# Design review of a nanobody against a thioredoxin-like ferredoxin

This site on the thioredoxin-like [2Fe-2S] ferredoxin from Bacillota posed a mixed chemical problem: a strand edge and loops offered backbone groups for hydrogen bonding, while nearby aliphatic and aromatic side chains called for nonpolar cover. None of the binders was made or assayed, so all structures and outcomes are computed predictions.

Target sequence: MLTITVCVGSSCHLNGSYRVIEEFQRLIKEEGLENRVNLKAGFCLGNCTRAVTVKIGDEIVGPVSVESVSDLIASIKNGEFMEGKTR

Starting nanobody: EVQLLESGGGEVQPGGSLRLSCAASGFTFSSSPMSWYRQAPGKQREWVSTIYSDGNTYYAESVKGRFTISRDNAKNTLYLQMSSLRAEDTAVYYCAKIKGGEGEFNVNDGGLFYWGQGTLVTVKP

In silico complex, binder last:
């Protein structure tokens, strides 16, 4: 089970994070990934980031936009992210 | 049990002002970010403004300079002071509280926010 955490922090990006979460939800359902991924939201208290940040397994990915979520889903399907990476 | 109850909506002339209130209960209000969203007929719900527990405020570009978000932690109440109202501000306005505390929370199949029932703001032509 791969954990995806979208940062919903204290910054000006809360609306962007909401849209990114919705796109993840949509694609996880459409691609049949409900048994492979666990989608979470988390807080980055006191920090203003300039873009939406997402943690996928052990990797931190950003900036993430609604348009880039499909590329991330494709990478997840191809097994390109791991928890406890060997790289 | 999280409860959010909006009030203060009504009809107003262009250029007018309204103050919306949101009475909150069922959570520690003073430590939670609070937001306003709005939904015009036939459109998706859109973000208006957010106030964080540290007092920092953020606004959508379309309302910046015209709307002021504030909170009264002693009364567990969120406010939106709206000024210079325009026809495009006509919408149902929703108070929103993000789910979870300050930690991670699951969003696999649920929404990100608790929502109030909304209060209608109509700016007459």
């Amino acid at each position: 089970m791969l954990t995806i955490t979208v940062c919903v922090g204290s910054s000006c990006h809360l609306n962007g994070s909401y849209r990114v979460i919705e796109e993840f939800q949509r694609l996880i359902k459409e691609e049949g990934l409900e048994n492979r991924v666990n989608l979470k939201a988390g807080f980055c208290l006191g920090n203003c980031t300039r873009a939406v940040t997402v943690k996928i397994g052990d990797e931190i990915v950003g900036p993430v936009s609604v348009e880039s979520v499909s590329d991330l889903i494709a990478s997840i399907k191809n097994g390109e992210f791991m928890e406890g990476k060997t790289r | 049990e999280v409860q959010l109850l909006e009030s203060g909506g009504g009809e107003v002339q262009p250029g007018g002002s309204l103050r919306l209130s949101c009475a909150a209960s069922g959570f520690t209000f003073s430590s939670s970010p609070m937001s306003w969203y709005r939904q015009a007929p036939g459109k998706q719900r859109e973000w208006v403004s957010t106030i964080y527990s540290d007092g920092n405020t953020y606004y959508a570009e379309s309302v910046k300079g015209r709307f002021t978000i504030s909170r009264d932690n002693a009364k567990n109440t969120l406010y939106l002071q709206m000024s210079s109202l325009r026809a495009e501000d006509t919408a149902v306005y929703y108070c929103a509280k993000i789910k979870g505390g300050e930690g991670e929370f699951n969003v696999n199949d649920g929404g990100l926010f608790y929502w109030g029932q909304g209060t209608l703001v109509t700016v007459k032509p």

Numbering is sequential along each chain, not by an antibody scheme, and residues belong to the binder unless assigned to the target. Initially, CDR3 paired with the target strand at Leu39 and Ala41 and covered target helix residues Leu14, Tyr18 and Ile21. CDR2 met the target loop around Gly9, and CDR1 touched target Phe43. Each mutant was compared with the parent sequence, meaning the best design up to that point.

1. The swaps p.Pro33Thr in CDR1 and p.Gly101Asp in CDR3 gave a far better predicted binder, which became the parent sequence. Thr33 only grazed target Phe43, where proline had packed, and position 101 stayed marginal. Elsewhere, Thr50 gained packing on target Leu14, and Gly103 a backbone hydrogen bond with target Phe43. The loops may have settled differently, though neither swap could be credited alone.

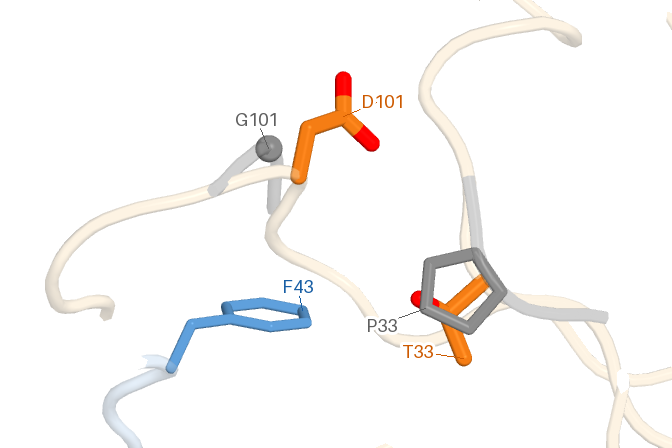
The swaps p.Pro33Thr and p.Gly101Asp near target Phe43, with old side chains gray, new ones orange and target residues blue. In every panel, a dashed line is a polar contact in that particular model; some don't hold up in repeat predictions, and the text doesn't count them.

2. Combining p.Glu102Leu and p.Phe113Trp in CDR3 was predicted to be damaging. Position 102 lost its faint touch on target Phe43, and Trp113 failed to keep phenylalanine's packing on target Tyr18. The larger indole may have fitted poorly beside that helix.

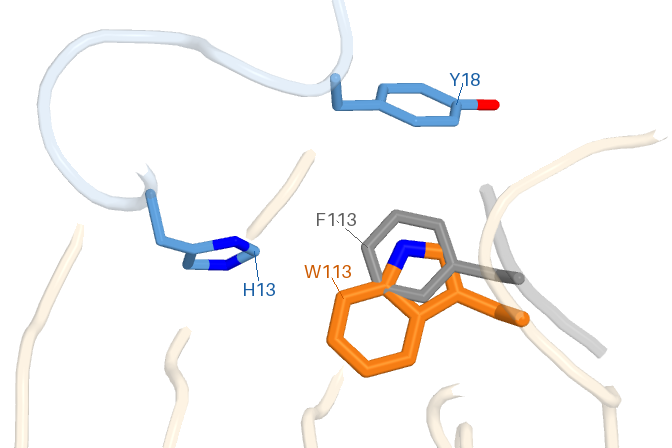
The swap p.Phe113Trp with target His13 and Tyr18.

3. With p.Thr50Trp in CDR2 and p.Asn108Ser in CDR3, the mutant was a poorer predicted binder. Trp50 still packed on target Leu14. Ser108 hydrogen-bonded to the backbone of target Leu39 but lost the packing there and the bond to target Asn38, suggesting that the longer amide bridged the strand better.

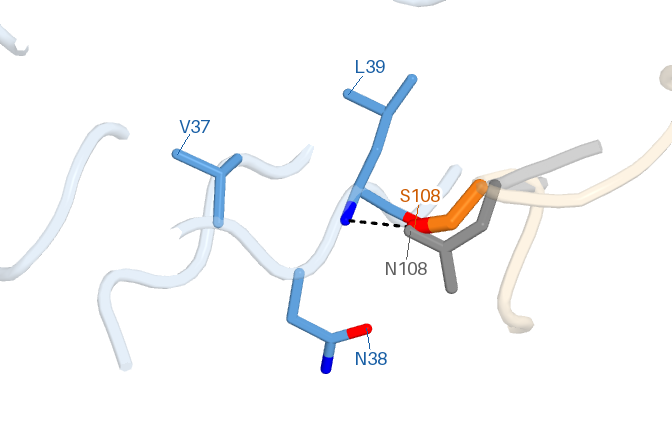
The swap p.Asn108Ser with target Val37, Asn38 and Leu39.

4. The pair p.Ser35Tyr in CDR1 and p.Gly100Arg in CDR3 was predicted to be damaging. Tyr35 reached target His13, while position 100 still only brushed target Phe43. Trp47 and Thr50 came off target Asn15 and Leu14, and Tyr52 lost its bond to target Gly9, perhaps displaced by the added bulk.

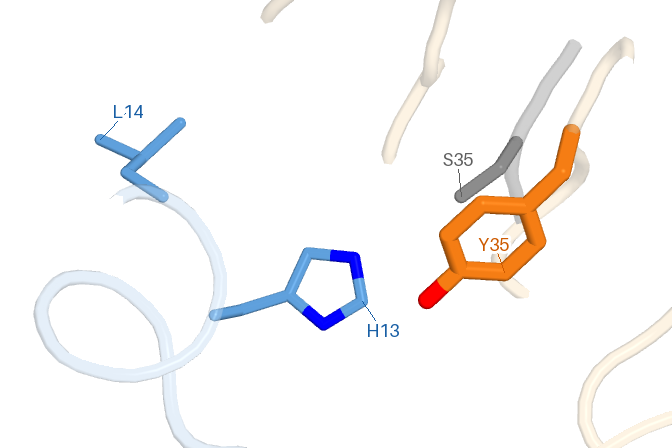
The swap p.Ser35Tyr with target His13 and Leu14.

5. Introducing p.Tyr58Arg in CDR2 and p.Gly111Gln in CDR3 was predicted to be advantageous, and both were carried forward. Tyr58 had made no lasting contact, whereas Arg58 hydrogen-bonded to the backbone of target Ser10. Gln111 had no stable partner, and Val107 lost a bond to target Gln25. Arginine's long reach as a donor was a plausible, unproven explanation.

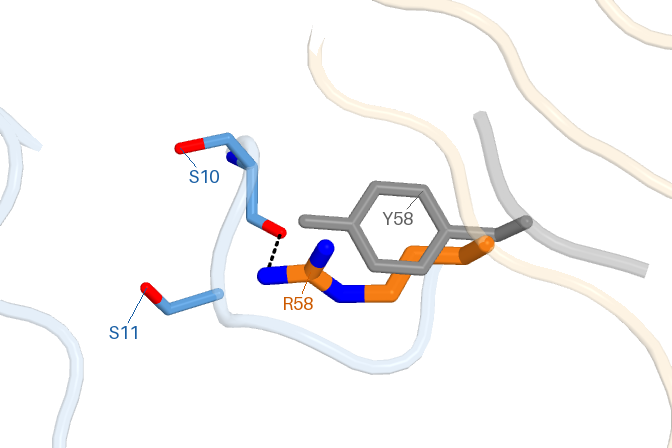
The swap p.Tyr58Arg with target Ser10 and Ser11.

6. The CDR3 swaps p.Asn106Asp and p.Phe113Tyr produced a better predicted binder and the new parent sequence. Asp106 gave up a hydrogen bond to target Asn38, and Tyr113 held target Tyr18 but released target Leu14. The benefit may have come from repacking: Ile98 moved from target Val8 and Phe43 to target Leu14, while Thr33 and Tyr52 closed onto target Phe43.

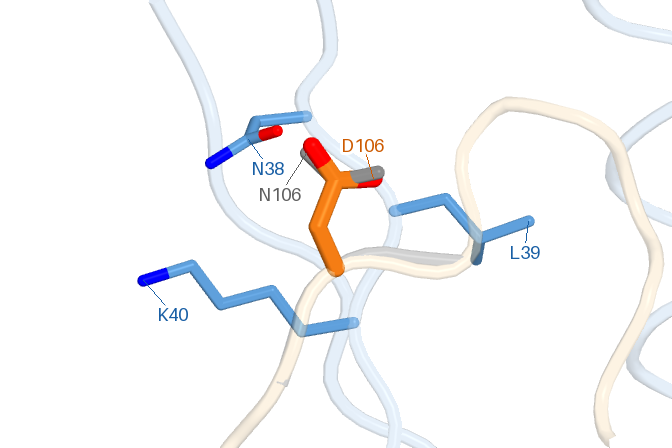
The swap p.Asn106Asp with target Asn38, Leu39 and Lys40.

7. The reversions p.Thr33Pro and p.Arg58Tyr made a far poorer predicted binder. Proline still packed on target Phe43, but tyrosine lost the bond to target Ser10. Ile98 returned to its earlier partners, and Asn108 lost its backbone pairing with target Leu39, so the disturbance apparently spread into CDR3.

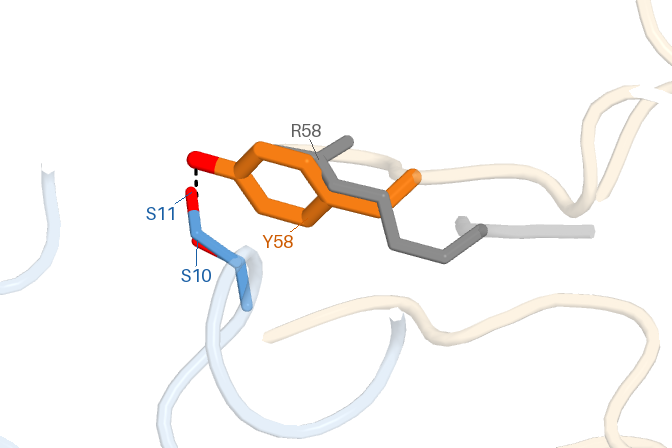
The swap p.Arg58Tyr with target Ser10 and Ser11.

8. Pairing p.Arg58Tyr with p.Tyr113Phe was predicted to be damaging. Phe113 stayed against target Tyr18, but position 58 lost its bond to target Ser10, and Asn108 its packing on target Asn38. This again pointed to a role for arginine without isolating it.

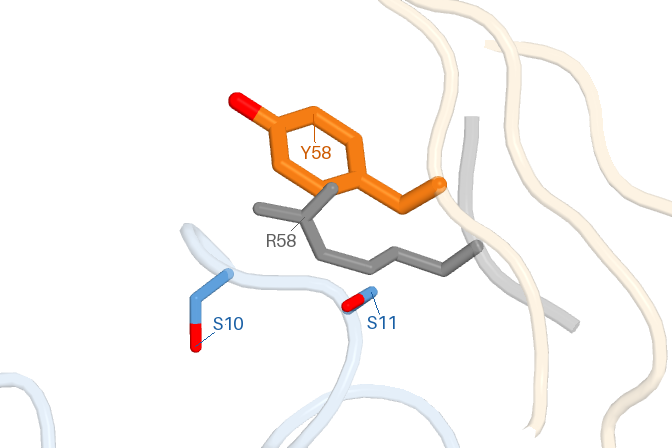
The swap p.Arg58Tyr beside target Ser10 and Ser11.

9. The mutant carrying p.Asn56Gly in CDR2 and p.Tyr113Phe was a much poorer predicted binder. Contacts at those positions did not explain it: residue 56 remained unengaged and residue 113 still met target Tyr18. Tyr52, however, lost its bond to target Gly9 and its packing on target Phe43, possibly because glycine loosened CDR2.

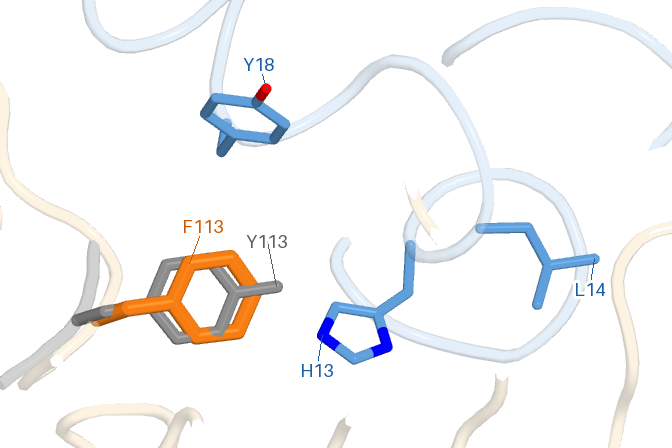
The swap p.Tyr113Phe with target His13, Leu14 and Tyr18.

10. Together, p.Thr33Pro and the CDR3 swap p.Gly103Asp were predicted to be severely damaging. Both original residues had engaged target Phe43, Thr33 by packing and Gly103 through its backbone. The mutant could not be placed reliably, leaving its contacts unknown. Aspartate may have suited that close backbone approach poorly.

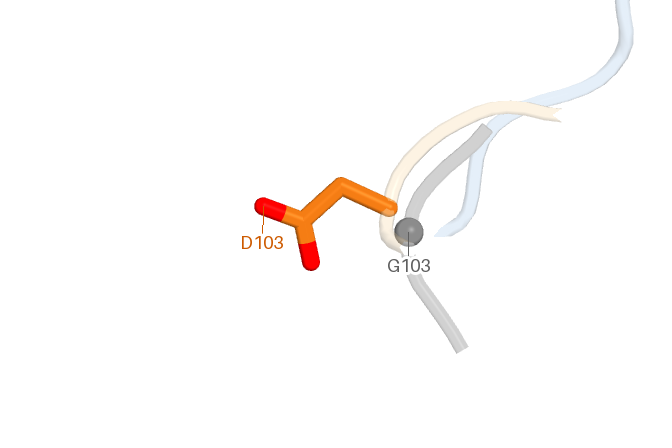
The swap p.Gly103Asp, with no target residue near enough to draw.

11. The swaps p.Thr33Leu and p.Arg58Ser yielded a poorer predicted binder. Leu33 packed on target Leu14 instead of Phe43, and Ser58 lacked the bond to target Ser10, presumably being too short. Tyr52 also lost its packing on target Gly9, Ser10 and Phe43.

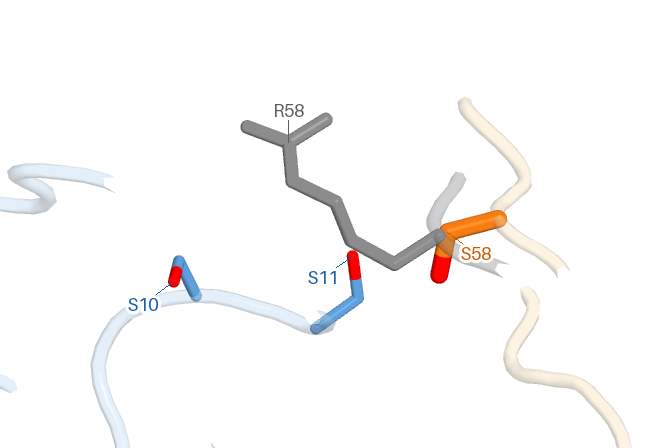
The swap p.Arg58Ser with target Ser10 and Ser11.

12. In CDR3, p.Ile98Lys with p.Gly100Ala was predicted to be strongly damaging. Ile98 had rested on target Leu14, and Gly100 had skimmed target Phe43. No dependable pose emerged, but placing a charge in this nonpolar patch was a likely cost.

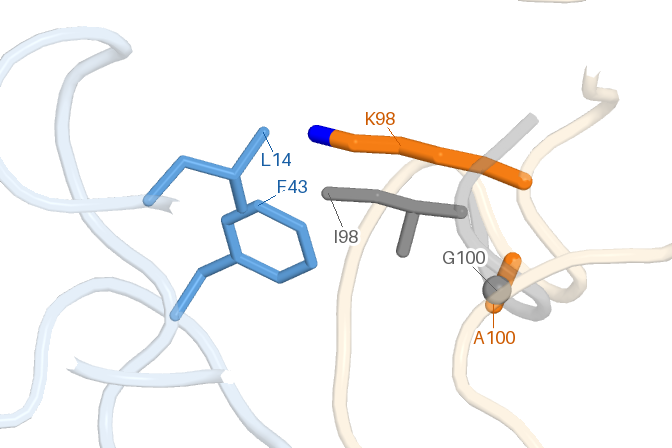
The swaps p.Ile98Lys and p.Gly100Ala with target Leu14 and Phe43.

13. Combining p.Arg58Asn and p.Tyr113Val gave a far poorer predicted binder. Its placement on the target was uncertain. The shorter side chains may have sacrificed both the hydrogen bond to target Ser10 and the aromatic packing on target Tyr18.

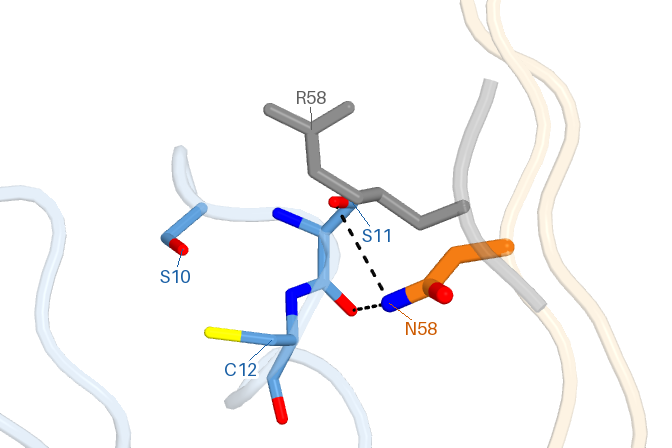
The swap p.Arg58Asn with target Ser10, Ser11 and Cys12.

14. The swaps p.Tyr52Val in CDR2 and p.Gly103Ala were predicted to be highly damaging. Tyr52 had bonded to the backbone of target Val8 and Gly9 and packed on target Gly9, Ser10 and Phe43. Valine kept none of this, and Thr33 and Arg58 lost contacts too. Ala103 retained its backbone bond, making tyrosine's removal the likelier cause.

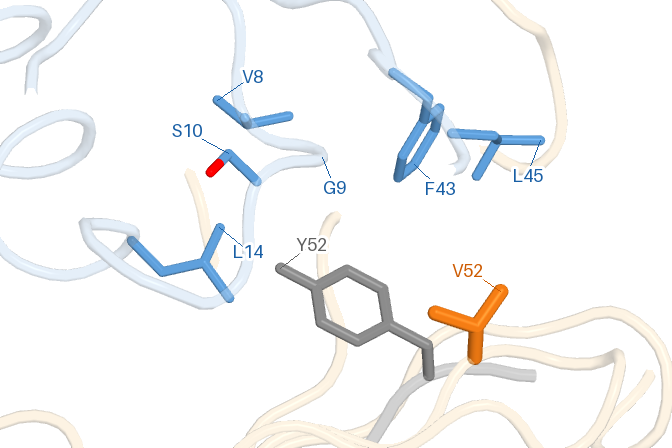
The swap p.Tyr52Val with target Val8, Gly9, Ser10 and Phe43.

15. With p.Val107Ser and p.Asn108Phe in CDR3, the mutant was a much poorer predicted binder. Val107 had packed between target Ile21 and the strand, while Asn108 had bonded to target Asn38 and Leu39. The new contacts were unresolved, but reversing this nonpolar and polar pattern probably mismatched both surfaces.

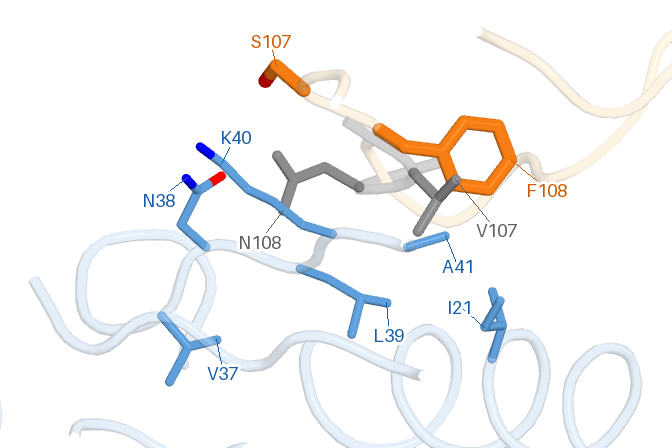
The swaps p.Val107Ser and p.Asn108Phe, laid onto the parent's pose, with target Ile21, Asn38 and Leu39.

16. Introducing p.Tyr52Met and p.Gly100Met was predicted to be very damaging. Met100 hardly engaged target Phe43, like the glycine before it. Met52 lost all of tyrosine's contacts, and Thr33, Arg58 and Ile98 left their partners. As with valine, hydrophobicity alone seemed unable to replace a ring bearing a hydroxyl.

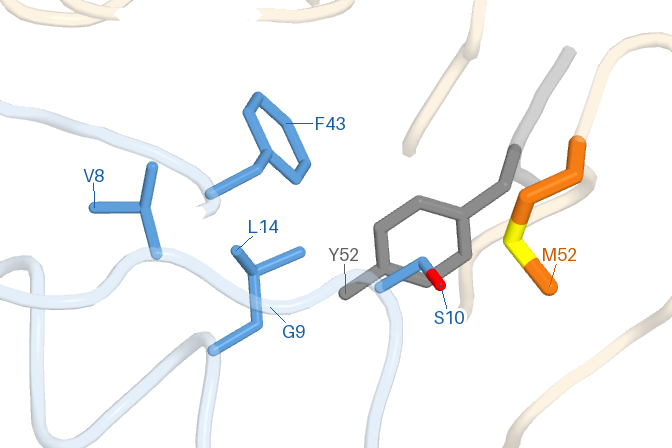
The swap p.Tyr52Met with target Val8, Gly9, Ser10 and Phe43.

17. The pair p.Gly103Asp and p.Asp106Asn made a far poorer predicted binder. Gly103 had bonded to target Phe43 and Asp106 had merely skirted the strand; the mutant had no trustworthy pose. Because earlier parent sequences had accommodated Asn106, suspicion fell on Asp103.

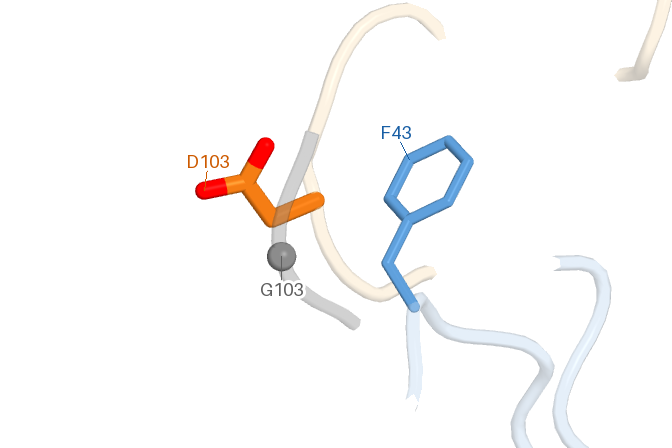
The swap p.Gly103Asp with target Phe43.

18. The CDR3 swaps p.Phe105Thr and p.Gly110Gln were predicted to be severely damaging. Phe105 had covered target Val8, Ala41 and Phe43, while Gly110 had lain lightly against the helix at target Ile21, Glu22 and Gln25. The new arrangement was uncertain, though threonine was probably too small to replace the ring.

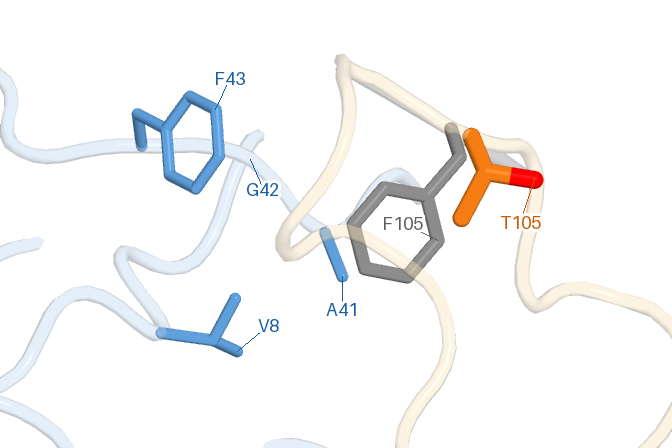
The swap p.Phe105Thr with target Val8, Ala41, Gly42 and Phe43.

19. The mutant with p.Asp101Tyr and p.Asp109Ile in CDR3 was a much poorer predicted binder. It could not be positioned with confidence. The aspartates had only grazed target Phe43 and Gln25, respectively, so direct contacts did not explain the loss.

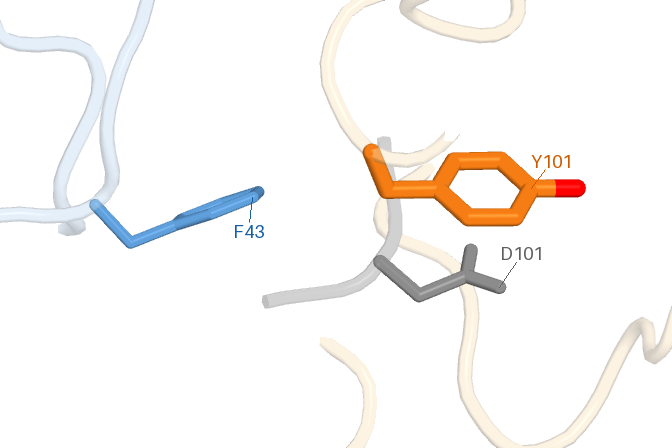
The swap p.Asp101Tyr, laid onto the parent's pose, with target Phe43.

The best design was mutant 6, a far better predicted binder than the start, with a confidently modelled interface. It carried p.Pro33Thr, p.Tyr58Arg, p.Gly101Asp, p.Asn106Asp, p.Gly111Gln and p.Phe113Tyr.

Final sequence: EVQLLESGGGEVQPGGSLRLSCAASGFTFSSSTMSWYRQAPGKQREWVSTIYSDGNTRYAESVKGRFTISRDNAKNTLYLQMSSLRAEDTAVYYCAKIKGDEGEFDVNDGQLYYWGQGTLVTVKP

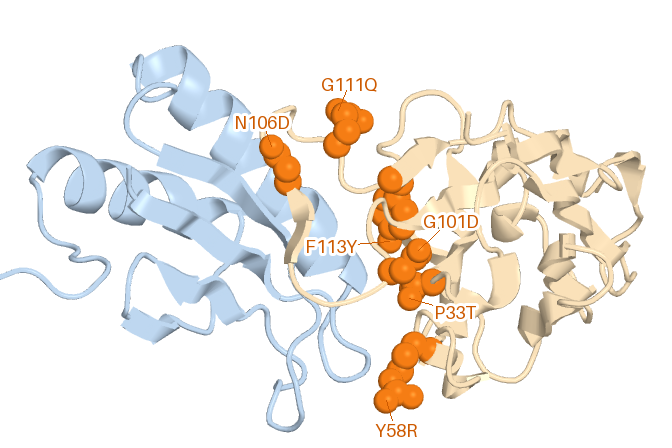
The final complex, with the target pale blue, the binder pale orange and side chains that differ from the start as orange spheres.

The predictions favored a CDR3 whose backbone paired with target Leu39, Ala41 and Phe43, using glycine at 103, an aromatic ring at 105, a compact nonpolar residue at 107 and an amide at 108. On the target loop from Val8 to Ser10, they favored the hydrogen-bond donors Tyr52 and Arg58. Thr33 on target Phe43, Ile98 on target Leu14, and Leu112 and Tyr113 on target Tyr18 supplied further packing. Since all swaps came in pairs, these individual preferences remained inferences. With that caution, the predictions argued against charge at 98 or 103, bulky rings at 35 or 108, tryptophan at 113, aliphatic replacements for Tyr52, and exchanging the aspartates at 101 and 109 for large hydrophobic residues.